The target is a class C sortase from Bacillaceae.

Target sequence: MLKERSLTADTQGNTTDIDTFATLEIPKLGLHIPILLGASDYALSQGIGQVEGSSLPVGGPNTHTVLAGHRGMGTKEMFRNLDELQPGDVFYIHTLDERLVYKVEGSAVILPHETDSLRVKEGRDLATLLTCHPYRSNTHRLVVYGVRR

Starting binder: MTAEEMADYILRIYFRILARLARFLRRARRGRIEFNFNYKEVARNYRRALRRYLRLFRRYRRRLRR

All structures and binding effects described here are computed, and none has been measured.

## Mutant 1

If Asn36Ala and Asn45Gln were made in the starting binder, binding would be expected to be compromised. Loop position 36 has no steady contact either way. In helix 2, Asn45 hydrogen-bonds to the backbone of target Leu56, whereas the longer glutamine reaches target Pro61 instead. The original bond may be the better fit, though the paired mutations prevent a firm assignment.

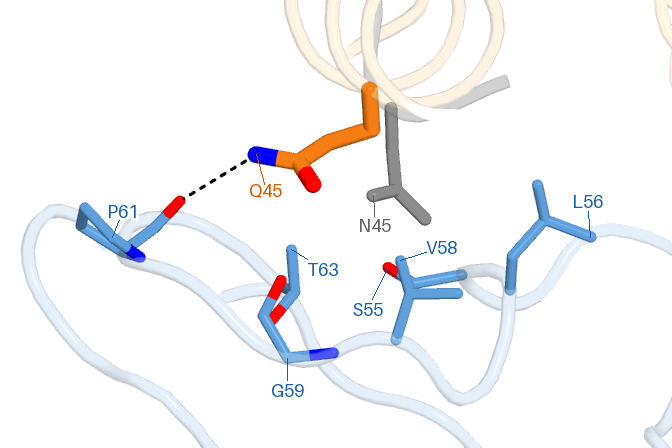
Binder Asn45Gln near target Leu56, Pro61 and Thr63, with the old side chain gray, the new one orange and target residues blue. In every panel, a dashed line is a polar contact in that particular model; a bond that most other predictions lack is treated as absent in the text.

## Mutant 2

Engineered into the running best, still the starting binder, Ile17Val, Glu34Arg and Lys40Arg are predicted to loosen binding. In helix 1, valine keeps isoleucine's packing against target Phe21 and Leu56. Positions 34 (loop) and 40 (helix 2) make no steady contact. Binder Met6 loses target Leu96, but the cause is unclear.

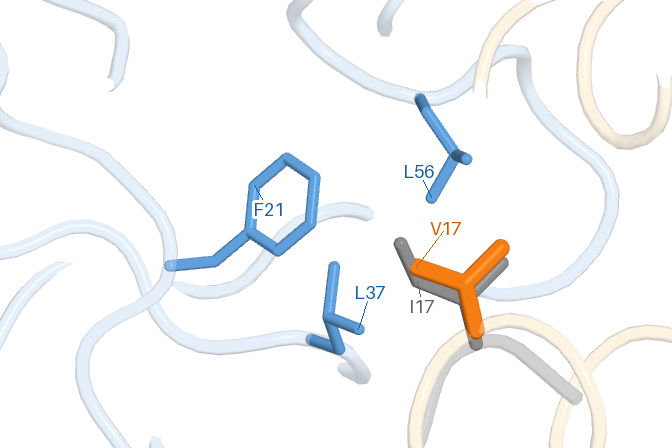
Binder Ile17Val with target Phe21, Leu37 and Leu56.

## Mutant 3

Once Ile17Ala and Phe57Tyr are introduced, the modelled interaction stays about as strong, and neither is kept. Alanine only grazes target Phe21, Leu37 and Leu56, while position 57 in helix 2 makes no steady contact. Since this deeper truncation is tolerated, lost bulk at 17 is a poor explanation for mutant 2.

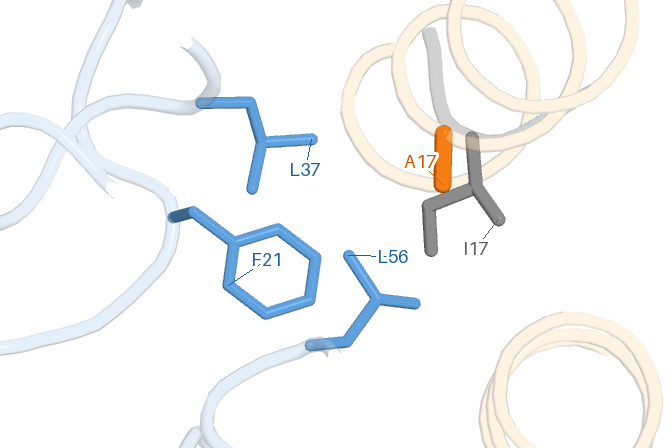
Binder Ile17Ala with target Phe21, Leu37 and Leu56.

## Mutant 4

The Phe37Ile and Leu56Phe variant is expected to bind on par with the running best. In the binder's loop, isoleucine retains target Arg119 but gives up Gly53 and Leu118. In helix 2, the larger Phe56 adds target Leu96 to its contact with Asp97. Loss and gain may cancel, and neither mutation is kept.

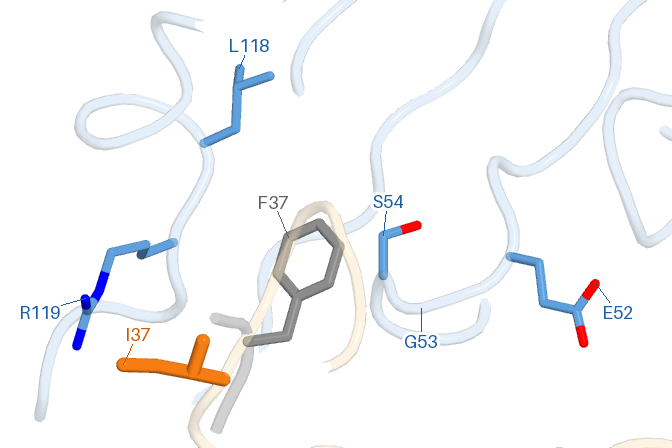
Binder Phe37Ile with target Gly53, Leu118 and Arg119.

## Mutant 5

With Arg12His and Tyr46Phe, predicted affinity goes down. His12 in helix 1 packs against target Ile18 and hydrogen-bonds to its backbone, where arginine made only glancing contact. Phe46 in helix 2 lacks tyrosine's hydroxyl but still rests on target Leu56. These contacts do not explain the decline.

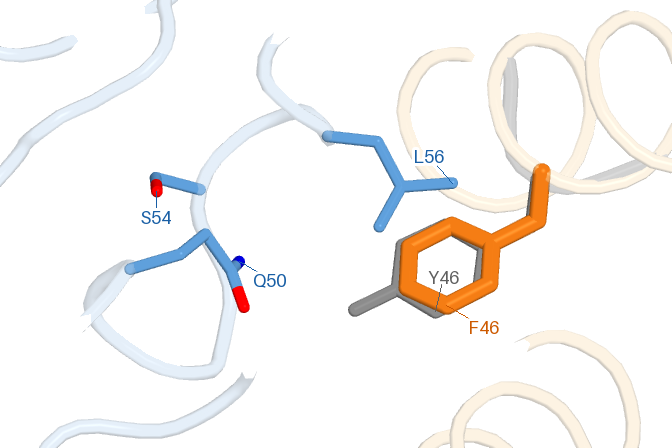
Binder Tyr46Phe with target Gln50, Ser54 and Leu56.

## Mutant 6

If Phe15Arg and Asn36Ala were made, binding would be expected to improve, so this becomes the running best. Neither position touches the target steadily, before or after. Replacing an aromatic group on helix 1 with a charge, or trimming the loop side chain, might help indirectly. Asn36Ala also appeared in mutant 1, which shifts suspicion there toward Asn45Gln.

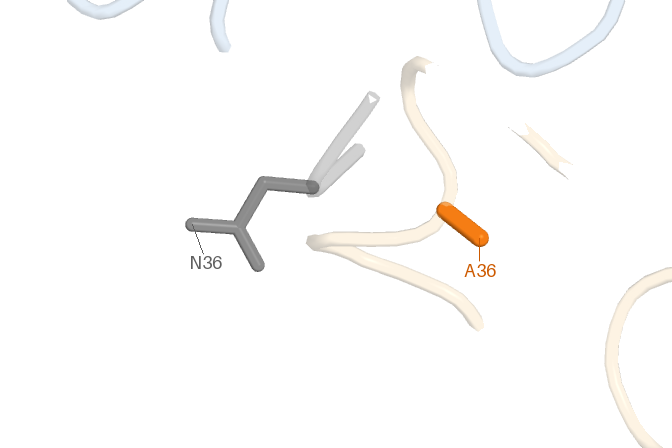
Binder Asn36Ala, with the old binder laid onto the new pose and no target residue near enough to draw.

## Mutant 7

Engineered into the running best, the loop mutations Ile33Leu and Asn38Asp are expected to tighten binding, and both are carried forward. Leucine packs against target Glu52 as isoleucine did. Asn38 only brushed target Val120, but aspartate hydrogen-bonds to its backbone and forms a salt bridge with target Arg119. This charge pairing is the likelier contributor, although it is not tested alone.

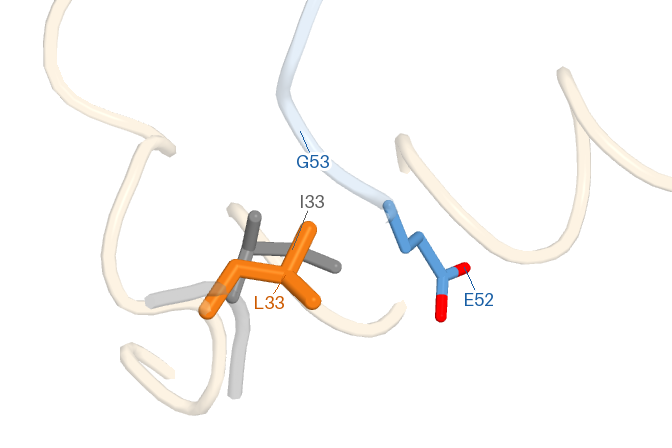
Binder Ile33Leu with target Glu52 and Gly53.

## Mutant 8

Once Tyr9Arg, Arg16Ile and Phe37His are introduced, the predicted interaction strengthens, giving a new running best. In helix 1, Arg9 keeps target Leu96 but loses Thr16. Ile16 gives up a salt bridge with target Asp19 and offers a nonpolar surface to target Leu37. His37 lies against target Arg119, as phenylalanine did.

Elsewhere, binder Arg12 gains a hydrogen bond to the backbone of target Asp17, and binder Ile13 and Phe35 extend their packing. No single mutation can take the credit.

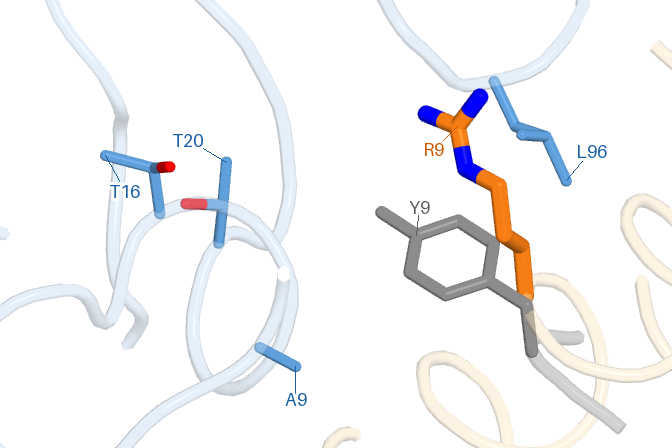
Binder Tyr9Arg with target Thr16, Thr20 and Leu96.

## Mutant 9

The Ile13Tyr, Arg27Leu and Arg52Lys variant is predicted to bind far more weakly than the running best. In helix 1, Tyr13 retains target Phe21 and Leu96 and adds a backbone hydrogen bond to Thr20. Lys52 in helix 2 preserves salt bridges to target Asp97 and Glu98. Uncharged Leu27, late in helix 1, cannot keep arginine's bridge to target Glu52, a plausible cost. Binder Arg9 and Phe35 also lose packing.

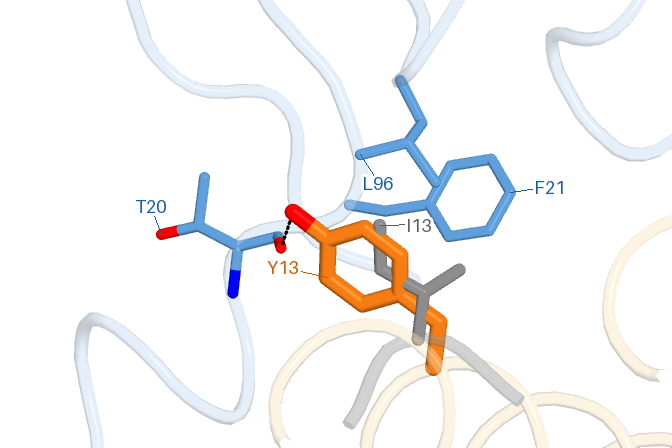
Binder Ile13Tyr with target Thr20, Phe21 and Leu96.

## Mutant 10

For His37Phe with Glu41Gly, the computed affinity is lower. Phe37 still meets target Arg119, but neighboring binder Asp38 loses its salt bridge to that arginine. Glycine removes Glu41's packing against target Asn62 and may also destabilize helix 2. Either mutation could be responsible.

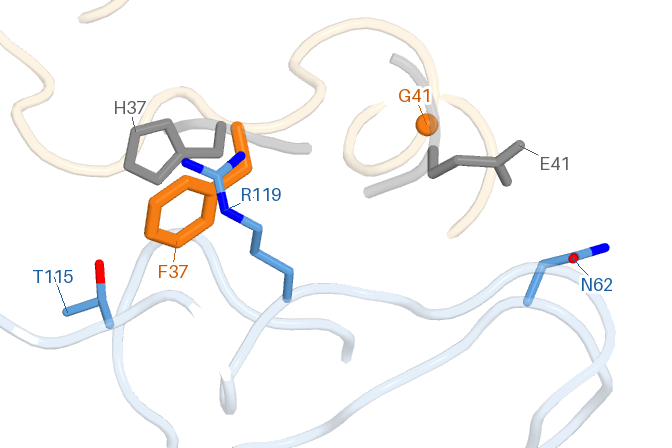
Binder His37Phe and Glu41Gly with target Asn62, Thr115 and Arg119.

## Mutant 11

If His37Phe and Asn45Gln were made, predicted binding would be severely compromised. Phe37 adds contacts with target Gly53 and Ser54. Gln45 trades the backbone bond with target Leu56 for hydrogen bonds to Ser55 and the Asn62 backbone. Meanwhile, binder Asp38 loses its hold on both target Arg119 and Val120, so the new contacts may come at the expense of more useful ones.

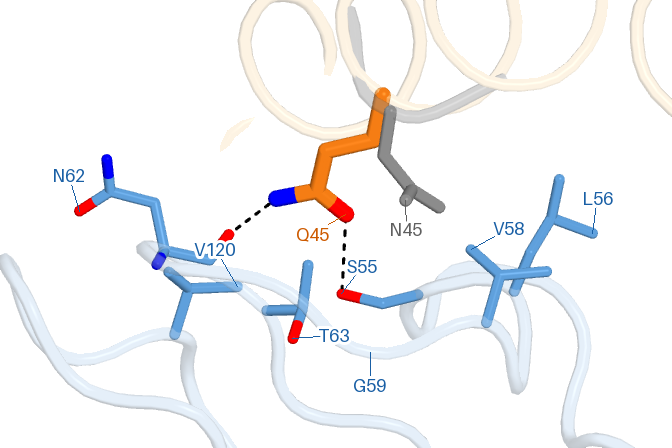
Binder Asn45Gln with target Ser55, Leu56, Asn62 and Thr63.

## Mutant 12

Engineered into the running best, Arg20Met, Arg27Leu and Phe35His loosen binding in the model. Met20 in helix 1 keeps target Leu37 and adds Glu52, while Leu27 again forfeits the salt bridge. In the loop, Phe35 covered target Gly53, Ser54, Thr115 and Leu118, but the smaller, more polar histidine only skims Thr115. Both losses could matter.

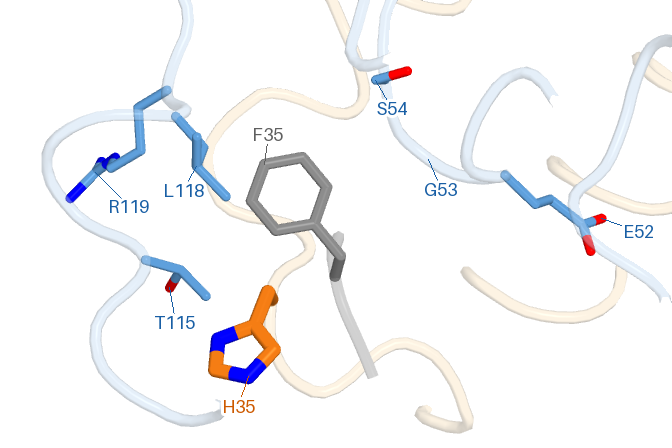
Binder Phe35His with target Gly53, Ser54, Thr115 and Leu118.

## Mutant 13

Once Arg27Leu and Asn45Gln are introduced, the computed interaction weakens. Position 27 loses its bridge to target Glu52, and Gln45 again leaves the target Leu56 backbone for Ser55 and Asn62. Each mutation has now accompanied declines with different partners, suggesting that both original residues are useful.

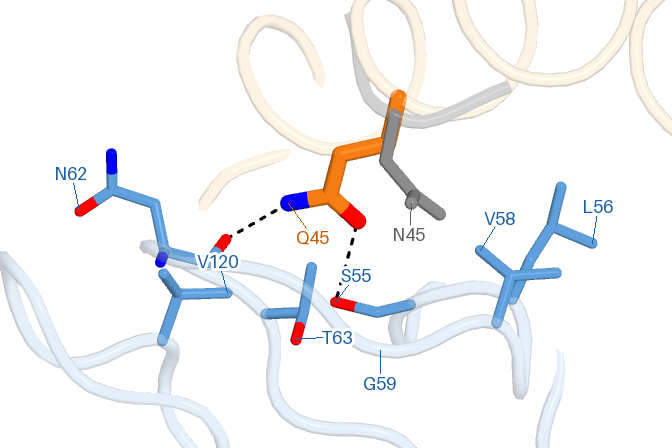
Binder Asn45Gln with target Ser55, Leu56, Asn62 and Thr63.

## Mutant 14

The His37Phe and Phe57Tyr variant is predicted to bind more weakly than the running best. Phe37 makes only slight contact with target Arg119, and binder Arg12 loses its bond to target Asp17. Position 57 has no steady contact and tolerated tyrosine in mutant 3, which points toward the loss of histidine.

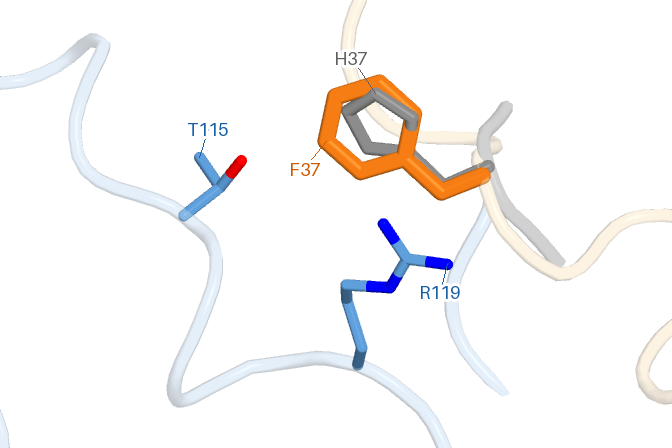
Binder His37Phe with target Thr115 and Arg119.

## Mutant 15

With Ile13Tyr and Arg20Ser, predicted affinity is about level, and the running best stands. Tyr13 keeps the packing against target Phe21 and Leu96, and even the small Ser20 still touches target Leu37. Both positions appear tolerant, making Ile13Tyr a less likely cause of the drop in mutant 9.

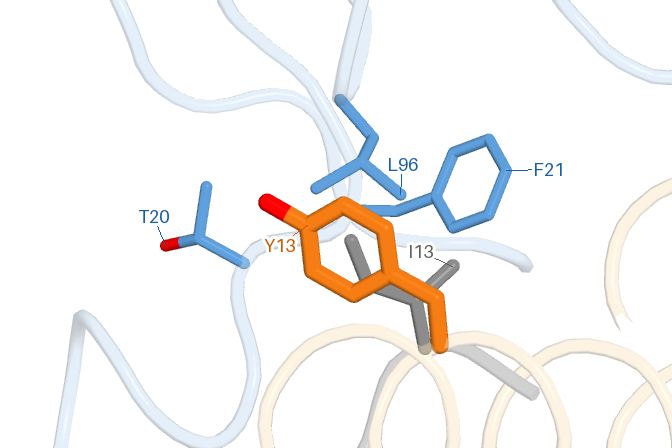
Binder Ile13Tyr with target Thr20, Phe21 and Leu96.

## Mutant 16

If Glu34Asn and His37Phe were made, binding would be expected to suffer. Position 34 has no steady contact in either form. Phe37 moves from target Arg119 to Gly53 and Leu118, and binder Asp38 again loses its salt bridge. Histidine may be better at keeping this loop arranged around the target arginine.

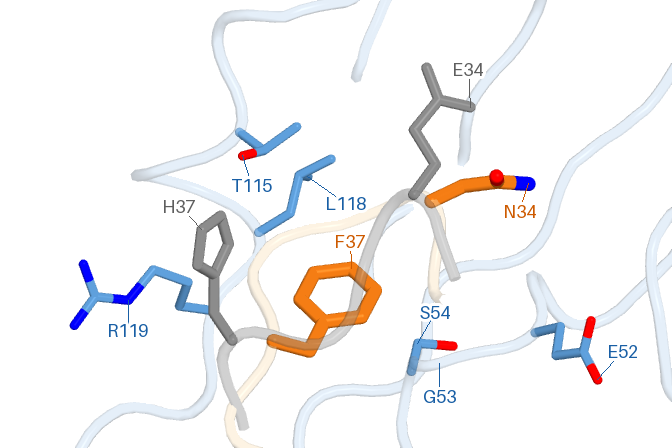
Binder His37Phe and Glu34Asn with target Gly53, Leu118 and Arg119.

## Mutant 17

Engineered into the running best, the reversions Ile16Arg and His37Phe are predicted to loosen binding greatly. Arg16 touches target Leu37 without recovering its earlier bridge to Asp19. Phe37 stays against target Arg119, but binder Asp38 loses its salt bridge and binder Arg12 its backbone bond. The size of the drop hints that Ile16 also contributes.

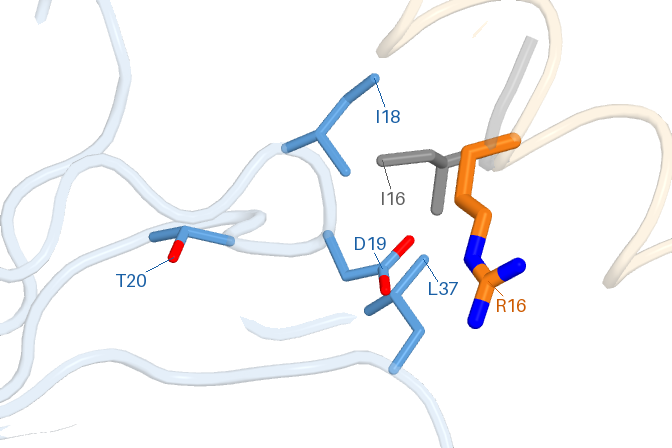
Binder Ile16Arg with target Ile18, Asp19 and Leu37.

## Mutant 18

Once Leu33Ala and Tyr46Phe are introduced, the interaction is expected to weaken. The short Ala33 no longer reaches target Glu52. Phe46 keeps target Leu56 but cannot make the hydrogen bond to Gln50 that tyrosine forms in the running best. Mutant 5 also declined without this hydroxyl, though that bond was not evident then.

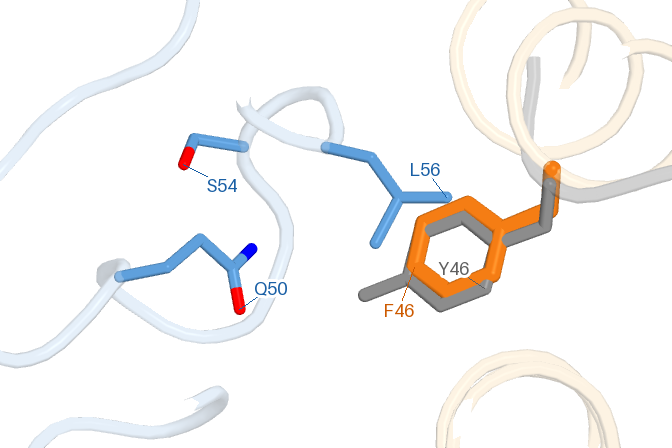
Binder Tyr46Phe with target Gln50, Ser54 and Leu56.

## The resulting design

The overall best is mutant 8, which has a confidently modelled interface and is predicted to bind far better than the starting binder. It carries Tyr9Arg, Phe15Arg, Arg16Ile, Ile33Leu, Asn36Ala, Phe37His and Asn38Asp.

Final binder: MTAEEMADRILRIYRIILARLARFLRRARRGRLEFAHDYKEVARNYRRALRRYLRLFRRYRRRLRR

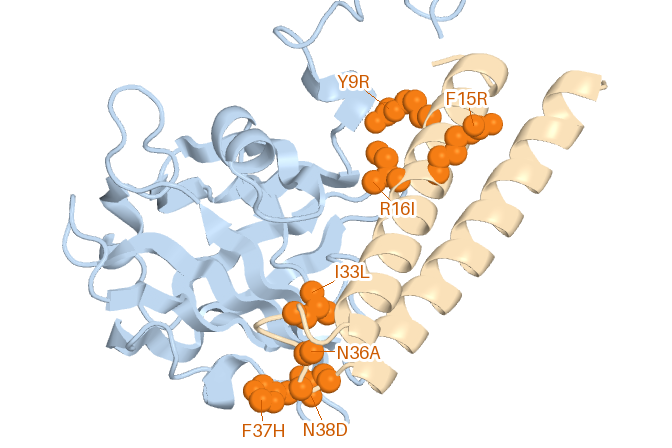
The final complex, with the target pale blue, the binder pale orange and side chains that differ from the start as orange spheres.

## What the target wants

The predictions favor nonpolar packing from helix 1, where binder Met6, Ile10, Ile13, Ile16 and Ile17 cover target Phe21, Leu37, Leu56 and Leu96. Positions 13, 17 and 20 allow some variation in size. Positive residues suit the target's acidic sites, with binder Arg23 and Arg27 at Glu52, and binder Arg52 at Asp97 and Glu98.

In the binder's loop, the models prefer leucine at 33, a broad nonpolar ring at 35, and histidine at 37 beside an aspartate at 38 that pairs with target Arg119. In helix 2, they favor the short amide of Asn45 for the target Leu56 backbone and the hydroxyl of Tyr46 for target Gln50.

They argue against returning to phenylalanine at 37, lengthening Asn45 to glutamine, replacing Arg27 with leucine and removing the Tyr46 hydroxyl. Each repeatedly accompanies weaker predicted binding, although always alongside other mutations.